# Mutating a nanobody against methylglyoxal synthase

Target, methylglyoxal synthase from Pseudoalteromonas translucida: MDQKIQSLPAKKNIALVAHDGKKAALKLWCIKHLNALSEHTLYATGTTGHLINKTTGLDVIQLLSGPMGGDQQLGAKIAEHEIHMLVFFWDPLASQPHDPDVKALLRLAAVWNIPVACNEVSADMLLSSPLMNVELERTLPDYEKYLATRQIDI

Starting nanobody: EVQLVESGGGLVQAGGSLRLSCAASGFTFKHEEYGWYRQAPGKQRVVVASIEDEDGKVYPDSVKGRFTISRDNAKNTVYLQMNSLKPEDTAVYYCAKFEDDDDGEDHWGQGTQVTVSS

A model of the two together, with the target as the first chain:
Amino acid sequence: MDQKIQSLPAKKNIALVAHDGKKAALKLWCIKHLNALSEHTLYATGTTGHLINKTTGLDVIQLLSGPMGGDQQLGAKIAEHEIHMLVFFWDPLASQPHDPDVKALLRLAAVWNIPVACNEVSADMLLSSPLMNVELERTLPDYEKYLATRQIDI
Amino acid sequence: EVQLVESGGGLVQAGGSLRLSCAASGFTFKHEEYGWYRQAPGKQRVVVASIEDEDGKVYPDSVKGRFTISRDNAKNTVYLQMNSLKPEDTAVYYCAKFEDDDDGEDHWGQGTQVTVSS
């Protein structure tokens, strides 16, 4: 599979996701980083987006709730280059060992090569990086070139 | 009925201090989350301090170390101590109370103006 270079913009579209047991931690993290996050465009799944908006005043684009397909909406936006960073505070101590939405989102973030943080310390490091507010090159799979070099009819 | 009334705003020189008060009435004081918010002209209202209990205080980094939220449960009052004030702190400051569940209504005060002159 050939690869191509694409830039992540300086002003990033950041997805904010949390399991129920981690929503408070994500809220507190957003309060701490209010100014840094206000430099970017924020997306969140339904109830998480409402919580962050009402408690911080940050403008948050609300996706559907997780049960209604919000993580699938988010995955599509990652693949379509509309999401540039994922902050996903998932709960490893939950009683549900199978969480395909967690694995699906993390896999897409890896495939499409976007920064990901799954805990407060990593998210702090990402926001504090000198790379956070600059245009950043990323290597992507070149699916257009791959499909165009195949000799397949429509 | 739940009412929140802010007081303590005013004009202050840069580097000065102000203490805002938010008197809460109309309910039995419960374990609730309170916050101070500010809205500068032409900007959206944003959080500057949040308190759940004495150990549950959080601040945006831009005001951390300068602003301190506190509560007096005996007086049903939330405070915001603002030190080392800067002209960019000029805003209307609001007190708010949030319900724990999604169906509860949030309550806001009327706001108090803080103006920091250079």

The site comprised two helical stretches of the target, around Ile31 and Lys54, and an adjoining loop. The nanobody's Val46, Val47, Val58 and Pro60 covered a hydrophobic patch formed by target Leu28, Ile31 and Leu34. From its variable loops (CDRs), Glu33 formed a salt bridge with target Lys27, while Phe98 and Asp106 met target Lys54.

All structures here were modeled, so every effect on binding is a prediction rather than a measurement. Each design was compared with the template, the best design so far. Numbering is sequential along each chain.

## Design 1: lysine 30 to serine, glycine 56 to tyrosine, phenylalanine 98 to leucine, aspartate 100 to serine

These mutations gave a large predicted loss. Only Phe98, in CDR3, had made steady contact, resting against target Lys54. The mutant could not be placed reliably, which left the cause unclear.

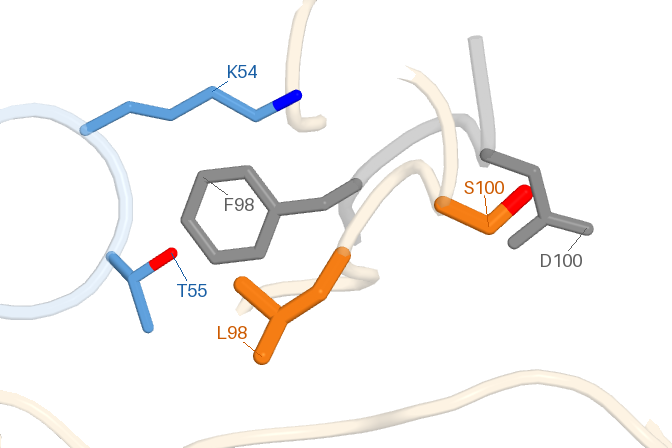
Phenylalanine 98 to leucine and aspartate 100 to serine (old gray, new orange), with target Lys54 and Thr55 (blue). The close-ups each come from a single predicted structure, whose polar contacts are dashed; the text follows the consensus of the predictions, so the two can differ.

## Design 2: lysine 30 to serine, aspartate 100 to proline, aspartate 103 to leucine, aspartate 106 to asparagine

The calculation favored this design, which became the template. In CDR3, Asn106 traded the salt bridge with target Lys54 for packing and a hydrogen bond to its backbone. Unlike aspartate, asparagine can donate to a backbone carbonyl, which may have helped. Binder Tyr37 and Asp101 also gained hydrogen bonds to that lysine. Pro100 only grazed it, and Ser30 and Leu103 made no steady contact.

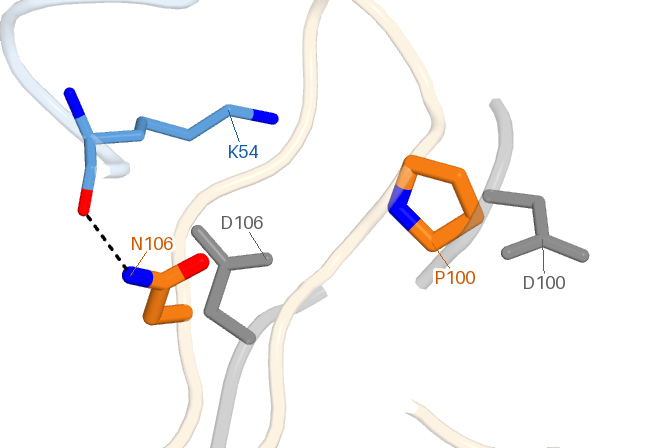
Aspartate 106 to asparagine and aspartate 100 to proline, with target Lys54.

## Design 3: glutamate 32 to tyrosine, phenylalanine 98 to leucine, glycine 104 to lysine, glutamate 105 to aspartate

A predicted loss followed. The smaller Leu98 lost the ring's packing against target Leu51 and Lys54, and Lys104 kept a backbone hydrogen bond to target Lys54 but not His50. Binder Tyr32 and Asp105 made no lasting contact, and the Glu33 salt bridge disappeared.

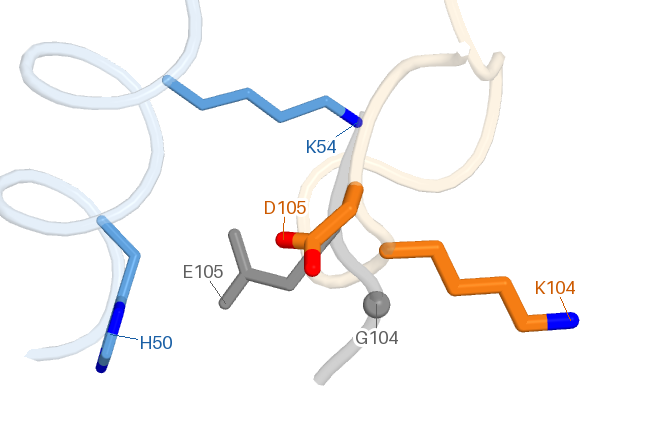
Glycine 104 to lysine and glutamate 105 to aspartate, with target His50 and Lys54.

## Design 4: aspartate 102 to leucine, glycine 104 to arginine, glutamate 105 to serine

These CDR3 mutations brought a predicted gain and were carried forward. Asp102 had touched target Thr47 and hydrogen-bonded through its backbone to His50; Leu102 lay against both and against target Leu51. Binder Leu103 now reached that histidine too, while Arg104 bonded only through its backbone and Ser105 made no steady contact. Broader nonpolar coverage of the helix plausibly contributed.

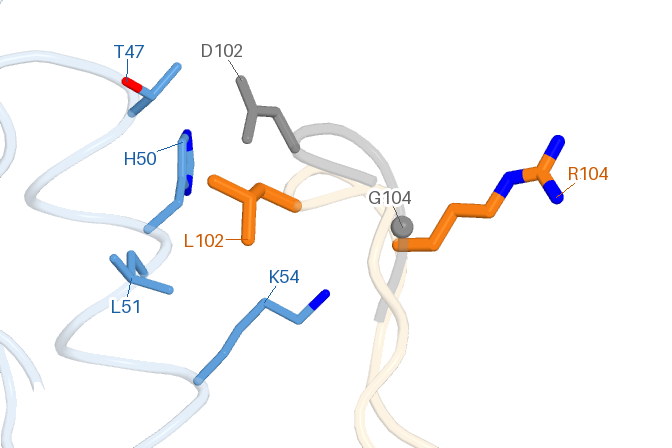
Aspartate 102 to leucine and glycine 104 to arginine, with target Thr47, His50, Leu51 and Lys54.

## Design 5: aspartate 53 to proline, phenylalanine 98 to proline, leucine 102 to aspartate, arginine 104 to alanine

The prediction was essentially unchanged, and the template stayed. Pro98 still packed against target Thr55, though not Lys54. Asp102 replaced the leucine's packing with backbone hydrogen bonds to target His50 and Lys54, perhaps in compensation.

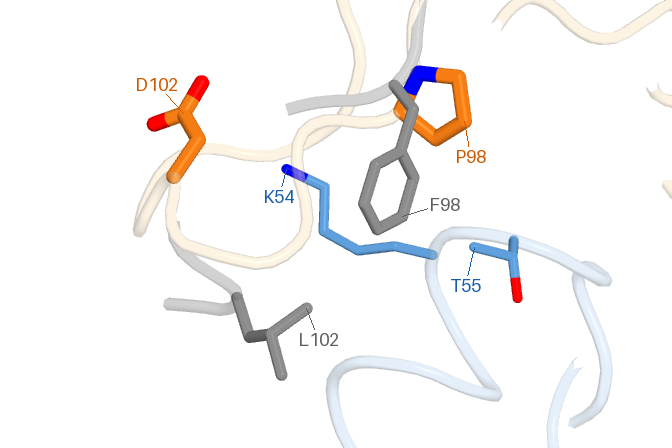
Leucine 102 to aspartate and phenylalanine 98 to proline, with target Lys54 and Thr55 and the old binder superimposed on the new pose.

## Design 6: histidine 31 to aspartate, aspartate 53 to proline, arginine 104 to alanine

A slight predicted gain made this the template. Positions 31 (CDR1) and 53 (CDR2) had no steady contact before or after, and Ala104 preserved the backbone hydrogen bond to target Lys54. The contacts did not explain the gain.

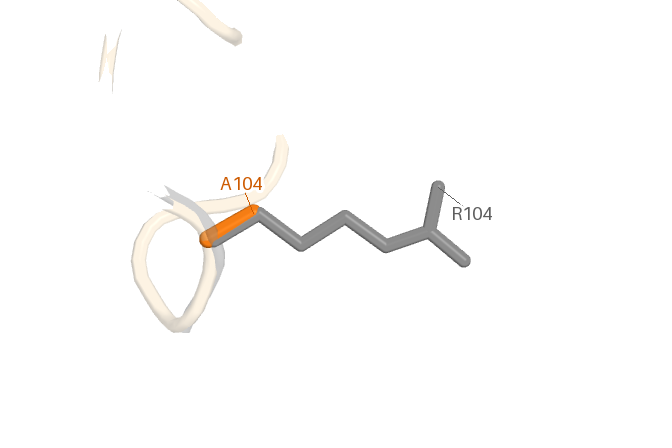
Arginine 104 to alanine, with no target residue close enough to draw.

## Design 7: glutamate 99 to aspartate, leucine 102 to alanine, asparagine 106 to tyrosine

This CDR3 combination was strongly disfavored by the calculation, and no dependable pose emerged. Glu99 and Asn106 had hydrogen-bonded to target Lys54, while Leu102 had covered target Thr47 and Leu51. A bulky tyrosine may have fitted poorly in the small amide's place.

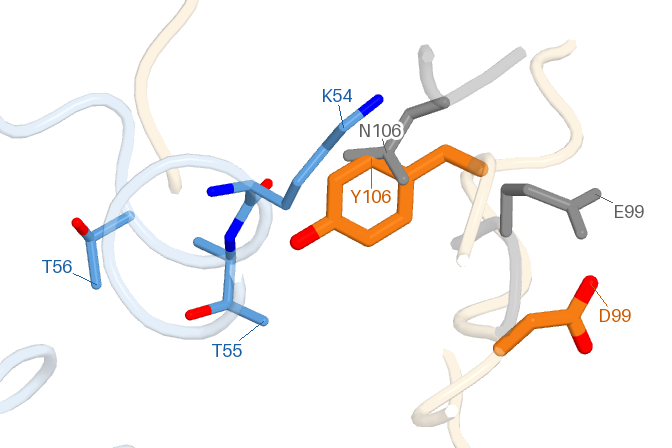
Asparagine 106 to tyrosine and glutamate 99 to aspartate, with target Lys54, Thr55 and Thr56.

## Design 8: glutamate 33 to tryptophan, serine 105 to threonine, asparagine 106 to tryptophan

The predicted loss was large, and the placement uncertain. Tryptophans replaced both the CDR1 charge paired with target Lys27 and the CDR3 amide bonded to target Lys54. Either could have mattered; Ser105 had made only glancing contact.

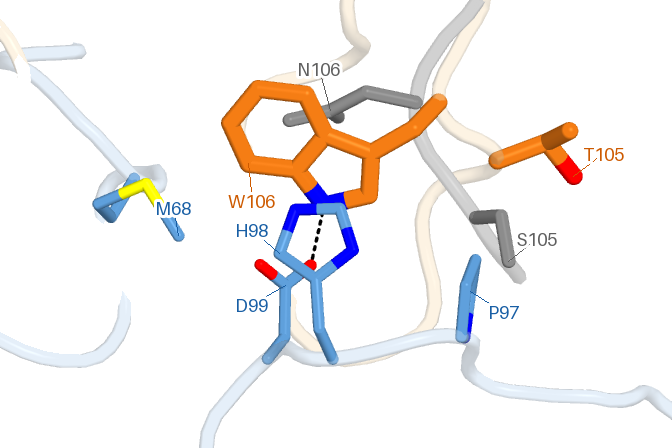
Asparagine 106 to tryptophan and serine 105 to threonine, with target Met68, Pro97, His98 and Asp99 and the old binder superimposed on the new pose.

## Design 9: leucine 102 to serine, leucine 103 to serine, alanine 104 to glutamine

The calculation showed no clear preference. Ser102 exchanged packing on target Thr47 and Leu51 for packing and a backbone hydrogen bond at His50, which binder Ser103 only brushed. Gln104 retained the backbone bond to target Lys54. Polar residues could apparently serve in this part of CDR3.

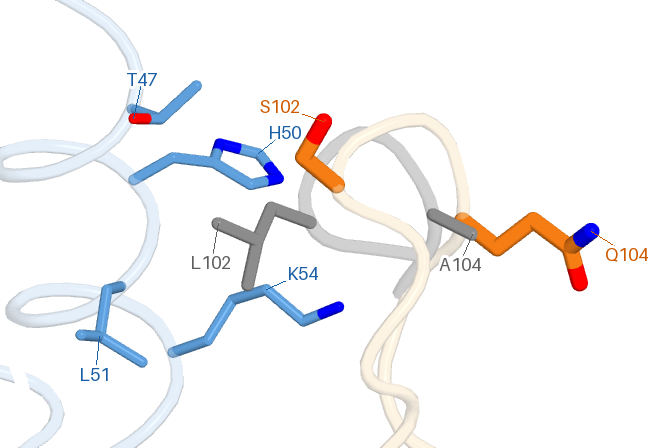
Leucine 102 to serine and alanine 104 to glutamine, with target Thr47, His50, Leu51 and Lys54.

## Design 10: tyrosine 34 to methionine, phenylalanine 98 to leucine, leucine 102 to aspartate, alanine 104 to lysine

The outcome was a predicted loss. Leu98 lost contact with target Lys54 and Thr55, and the binder's Glu33 salt bridge broke. Asp102 gained a backbone bond to target His50 but set a charged residue against nonpolar Leu51, a possible cost. Met34 in CDR1 remained outside the interface.

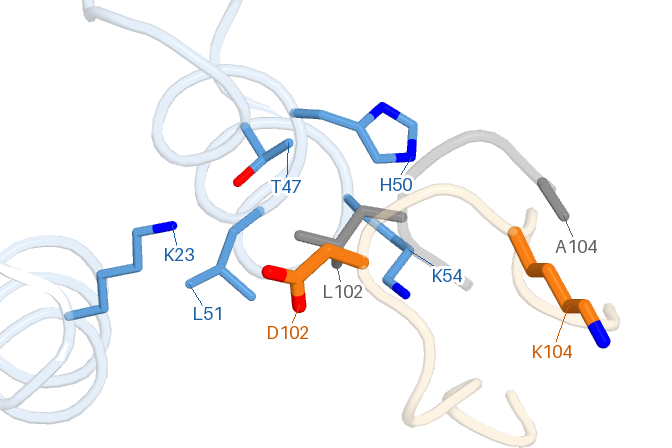
Leucine 102 to aspartate and alanine 104 to lysine, with target Lys23, Thr47, His50, Leu51 and Lys54.

## Design 11: valine 58 to tryptophan, tyrosine 59 to glutamate, phenylalanine 98 to leucine

The calculation disfavored this design. In CDR2, Trp58 covered target Leu28 and Ile31 as valine had, and position 59 stayed peripheral. The cost may have arisen elsewhere: Leu98 merely skimmed target Thr55, Leu102 left target Thr47, and the Glu33 salt bridge was lost.

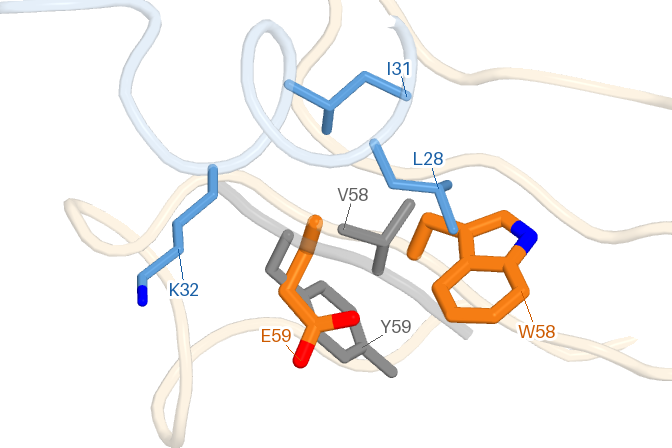
Valine 58 to tryptophan and tyrosine 59 to glutamate, with target Leu28, Ile31 and Lys32.

## Design 12: aspartate 55 to glycine, alanine 104 to lysine, serine 105 to aspartate

Predicted binding stayed about level. Position 55 in CDR2 made no steady contact, and Lys104 kept the backbone bond to target Lys54. Binder Glu33 lost its salt bridge, suggesting that this pairing was not essential.

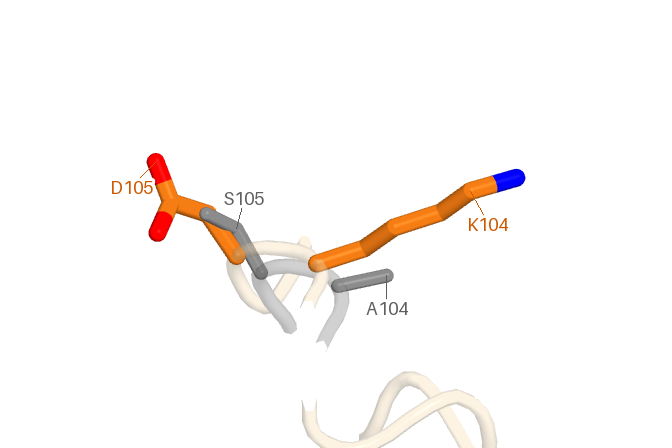
Alanine 104 to lysine and serine 105 to aspartate, with no target residue close enough to draw.

## Design 13: tyrosine 34 to methionine, glutamate 52 to leucine, phenylalanine 98 to leucine

Neither gain nor loss was predicted. Met34 and CDR2's Leu52 lay off the interface, and Leu98 held target Thr55 but not Lys54. Framework Gln44 gained contacts with target Leu58 and Asp59, possibly offsetting the reduced packing and another broken Glu33 salt bridge.

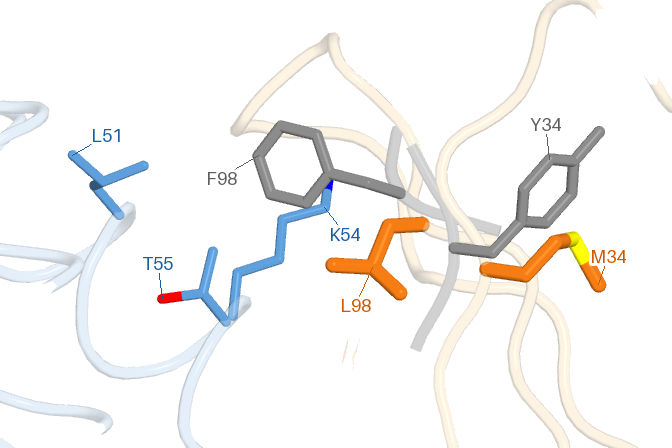
Phenylalanine 98 to leucine and tyrosine 34 to methionine, with target Leu51, Lys54 and Thr55.

## Design 14: glutamate 52 to leucine, proline 53 to threonine, phenylalanine 98 to leucine

This set produced a predicted loss. Neither new CDR2 residue engaged the target, and Leu98 scarcely reached target Lys54. Binder Glu33, Tyr37 and Leu102 each lost an interaction, consistent with a general loosening.

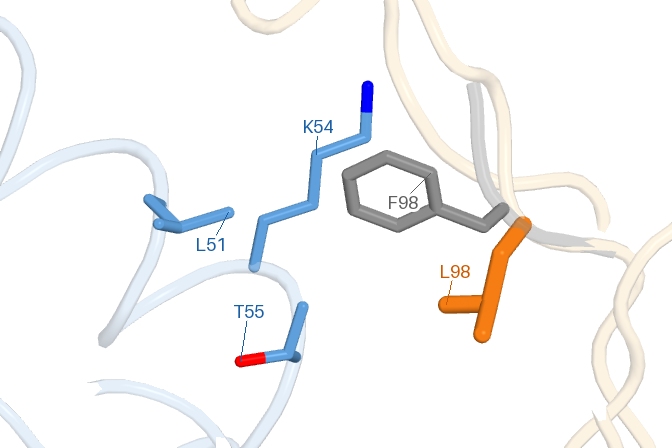
Phenylalanine 98 to leucine, with target Leu51, Lys54 and Thr55.

## Design 15: valine 58 to tryptophan, leucine 102 to tyrosine, asparagine 106 to glutamate

The design was heavily disfavored by the calculation and lacked a reliable pose. Two aliphatic packing residues had become large aromatics, and Glu106 could not donate a hydrogen bond to the target backbone. Because Trp58 had been accommodated in design 11, the CDR3 mutations were likelier causes.

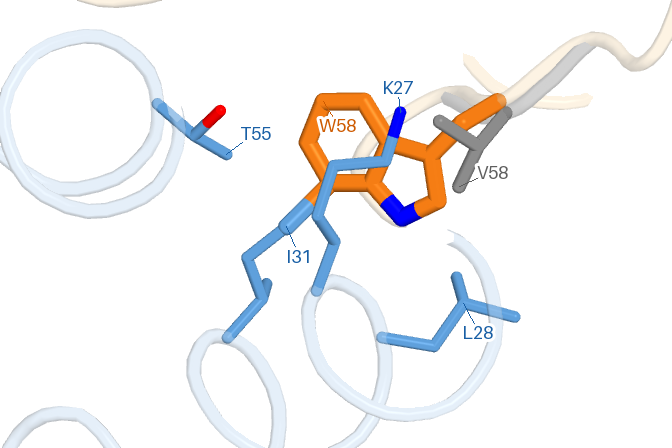
Valine 58 to tryptophan, with target Lys27, Leu28, Ile31 and Thr55 and the old binder superimposed on the new pose.

## Design 16: leucine 102 to aspartate, alanine 104 to proline, serine 105 to aspartate

A loss was predicted. Asp102 retained none of the leucine's packing, and Pro104 lacked the backbone bond to target Lys54 that every other residue tried there had made. Proline's constrained backbone may have reshaped CDR3, whose hydrogen bonds shifted partly toward target His50.

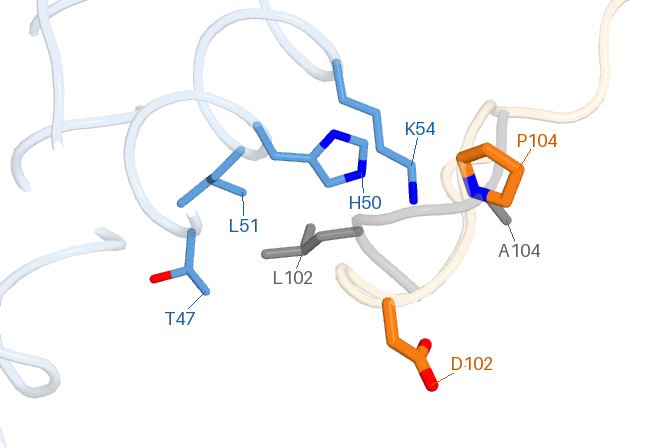
Leucine 102 to aspartate and alanine 104 to proline, with target Thr47, His50, Leu51 and Lys54.

## Design 17: tyrosine 59 to isoleucine, leucine 103 to serine, asparagine 106 to glutamate

These mutations caused a large predicted loss. Glu106 lay against target Lys54 without bonding to its backbone, and binder Tyr37, Phe98 and Glu99 also lost interactions with that lysine. Ile59 stayed peripheral, and Ser103 left target His50. Since design 9 had tolerated Ser103, the missing amide was the likeliest cause.

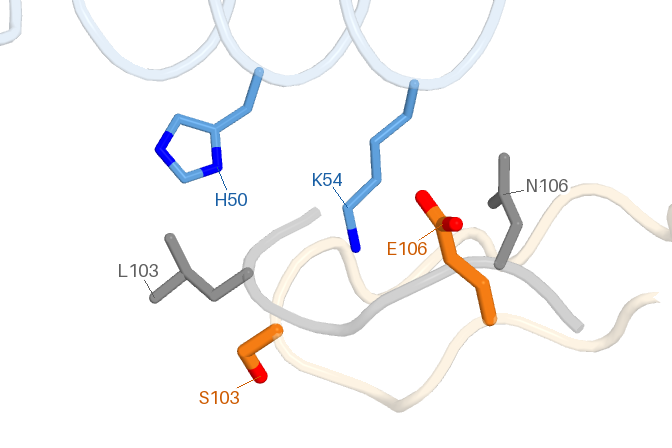
Asparagine 106 to glutamate and leucine 103 to serine, with target His50 and Lys54.

## Design 18: serine 50 to isoleucine, phenylalanine 98 to threonine, leucine 102 to threonine

The calculation placed this design about even with the template. Thr98 gave up the ring's packing, and Ile50 in CDR2 made only marginal contact. Thr102 packed against target His50 and Leu51, and backbone bonds from binder residues 102 and 103 to that histidine may have compensated.

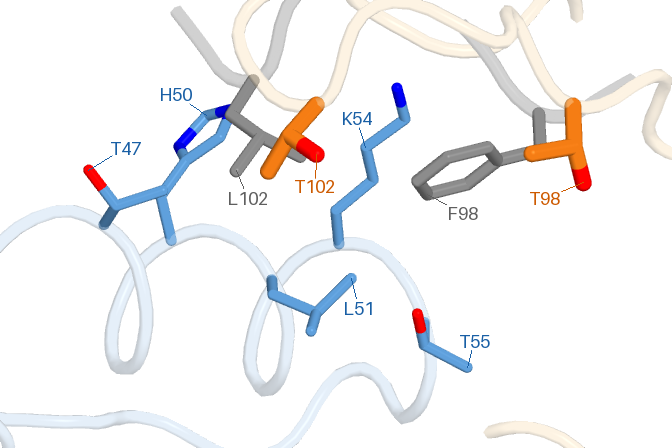
Leucine 102 to threonine and phenylalanine 98 to threonine, with target Thr47, His50, Leu51, Lys54 and Thr55.

## Design 19: tyrosine 59 to isoleucine, phenylalanine 98 to tyrosine, leucine 103 to tyrosine

Little change was predicted. Tyr103 rested on target His50 as leucine had, while Tyr98 touched target Lys54 and Thr55 only lightly. New framework contacts with target Asn35 and Gly57 perhaps balanced the looser fit.

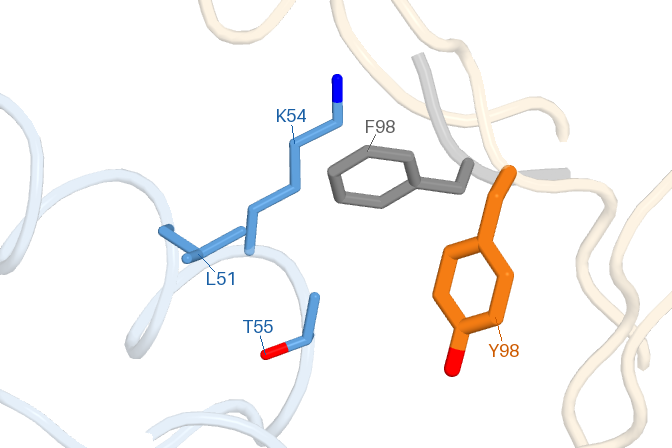
Phenylalanine 98 to tyrosine, with target Leu51, Lys54 and Thr55.

## The final design and what the target wants

Design 6, which also carried the mutations retained from designs 2 and 4, was the best overall, with a confidently modeled interface and a large predicted gain over the start.

Final nanobody: EVQLVESGGGLVQAGGSLRLSCAASGFTFSDEEYGWYRQAPGKQRVVVASIEPEDGKVYPDSVKGRFTISRDNAKNTVYLQMNSLKPEDTAVYYCAKFEPDLLASNHWGQGTQVTVSS

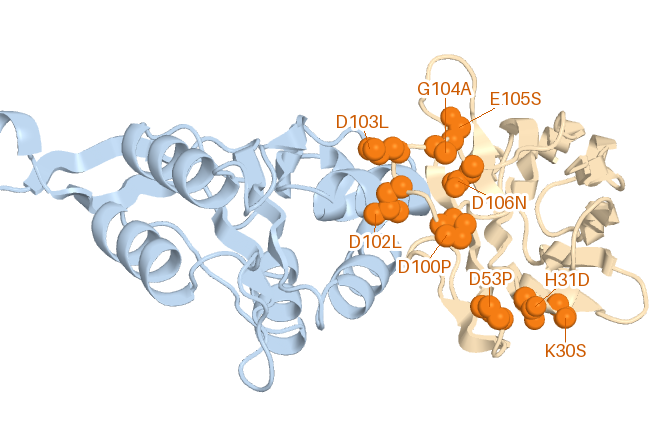
The final complex, with the target pale blue, the binder pale orange and side chains that differ from the start as orange spheres.

The predictions favored a binder that covered both helical stretches. Its nonpolar Val46, Val47, Val58 and Pro60 lay over target Leu28, Ile31 and Leu34, although only Val58 was varied. Around target Lys54, hydrogen bonds came from binder Tyr37, Asn106 and the backbone of residues 99, 101 and 104.

The clearest preference was for a small neutral amide at binder position 106: every design with glutamate or an aromatic there suffered a large predicted loss. Phenylalanine was the safest choice at 98, where leucine usually accompanied losses, although proline, threonine and tyrosine were tolerated. Leucines at 102 and 103 suited target Thr47, His50 and Leu51, but small polar residues could substitute when backbone bonds formed. Position 104 accepted varied side chains, with proline the one to avoid. Because mutations always came in groups, each of these preferences remains an inference.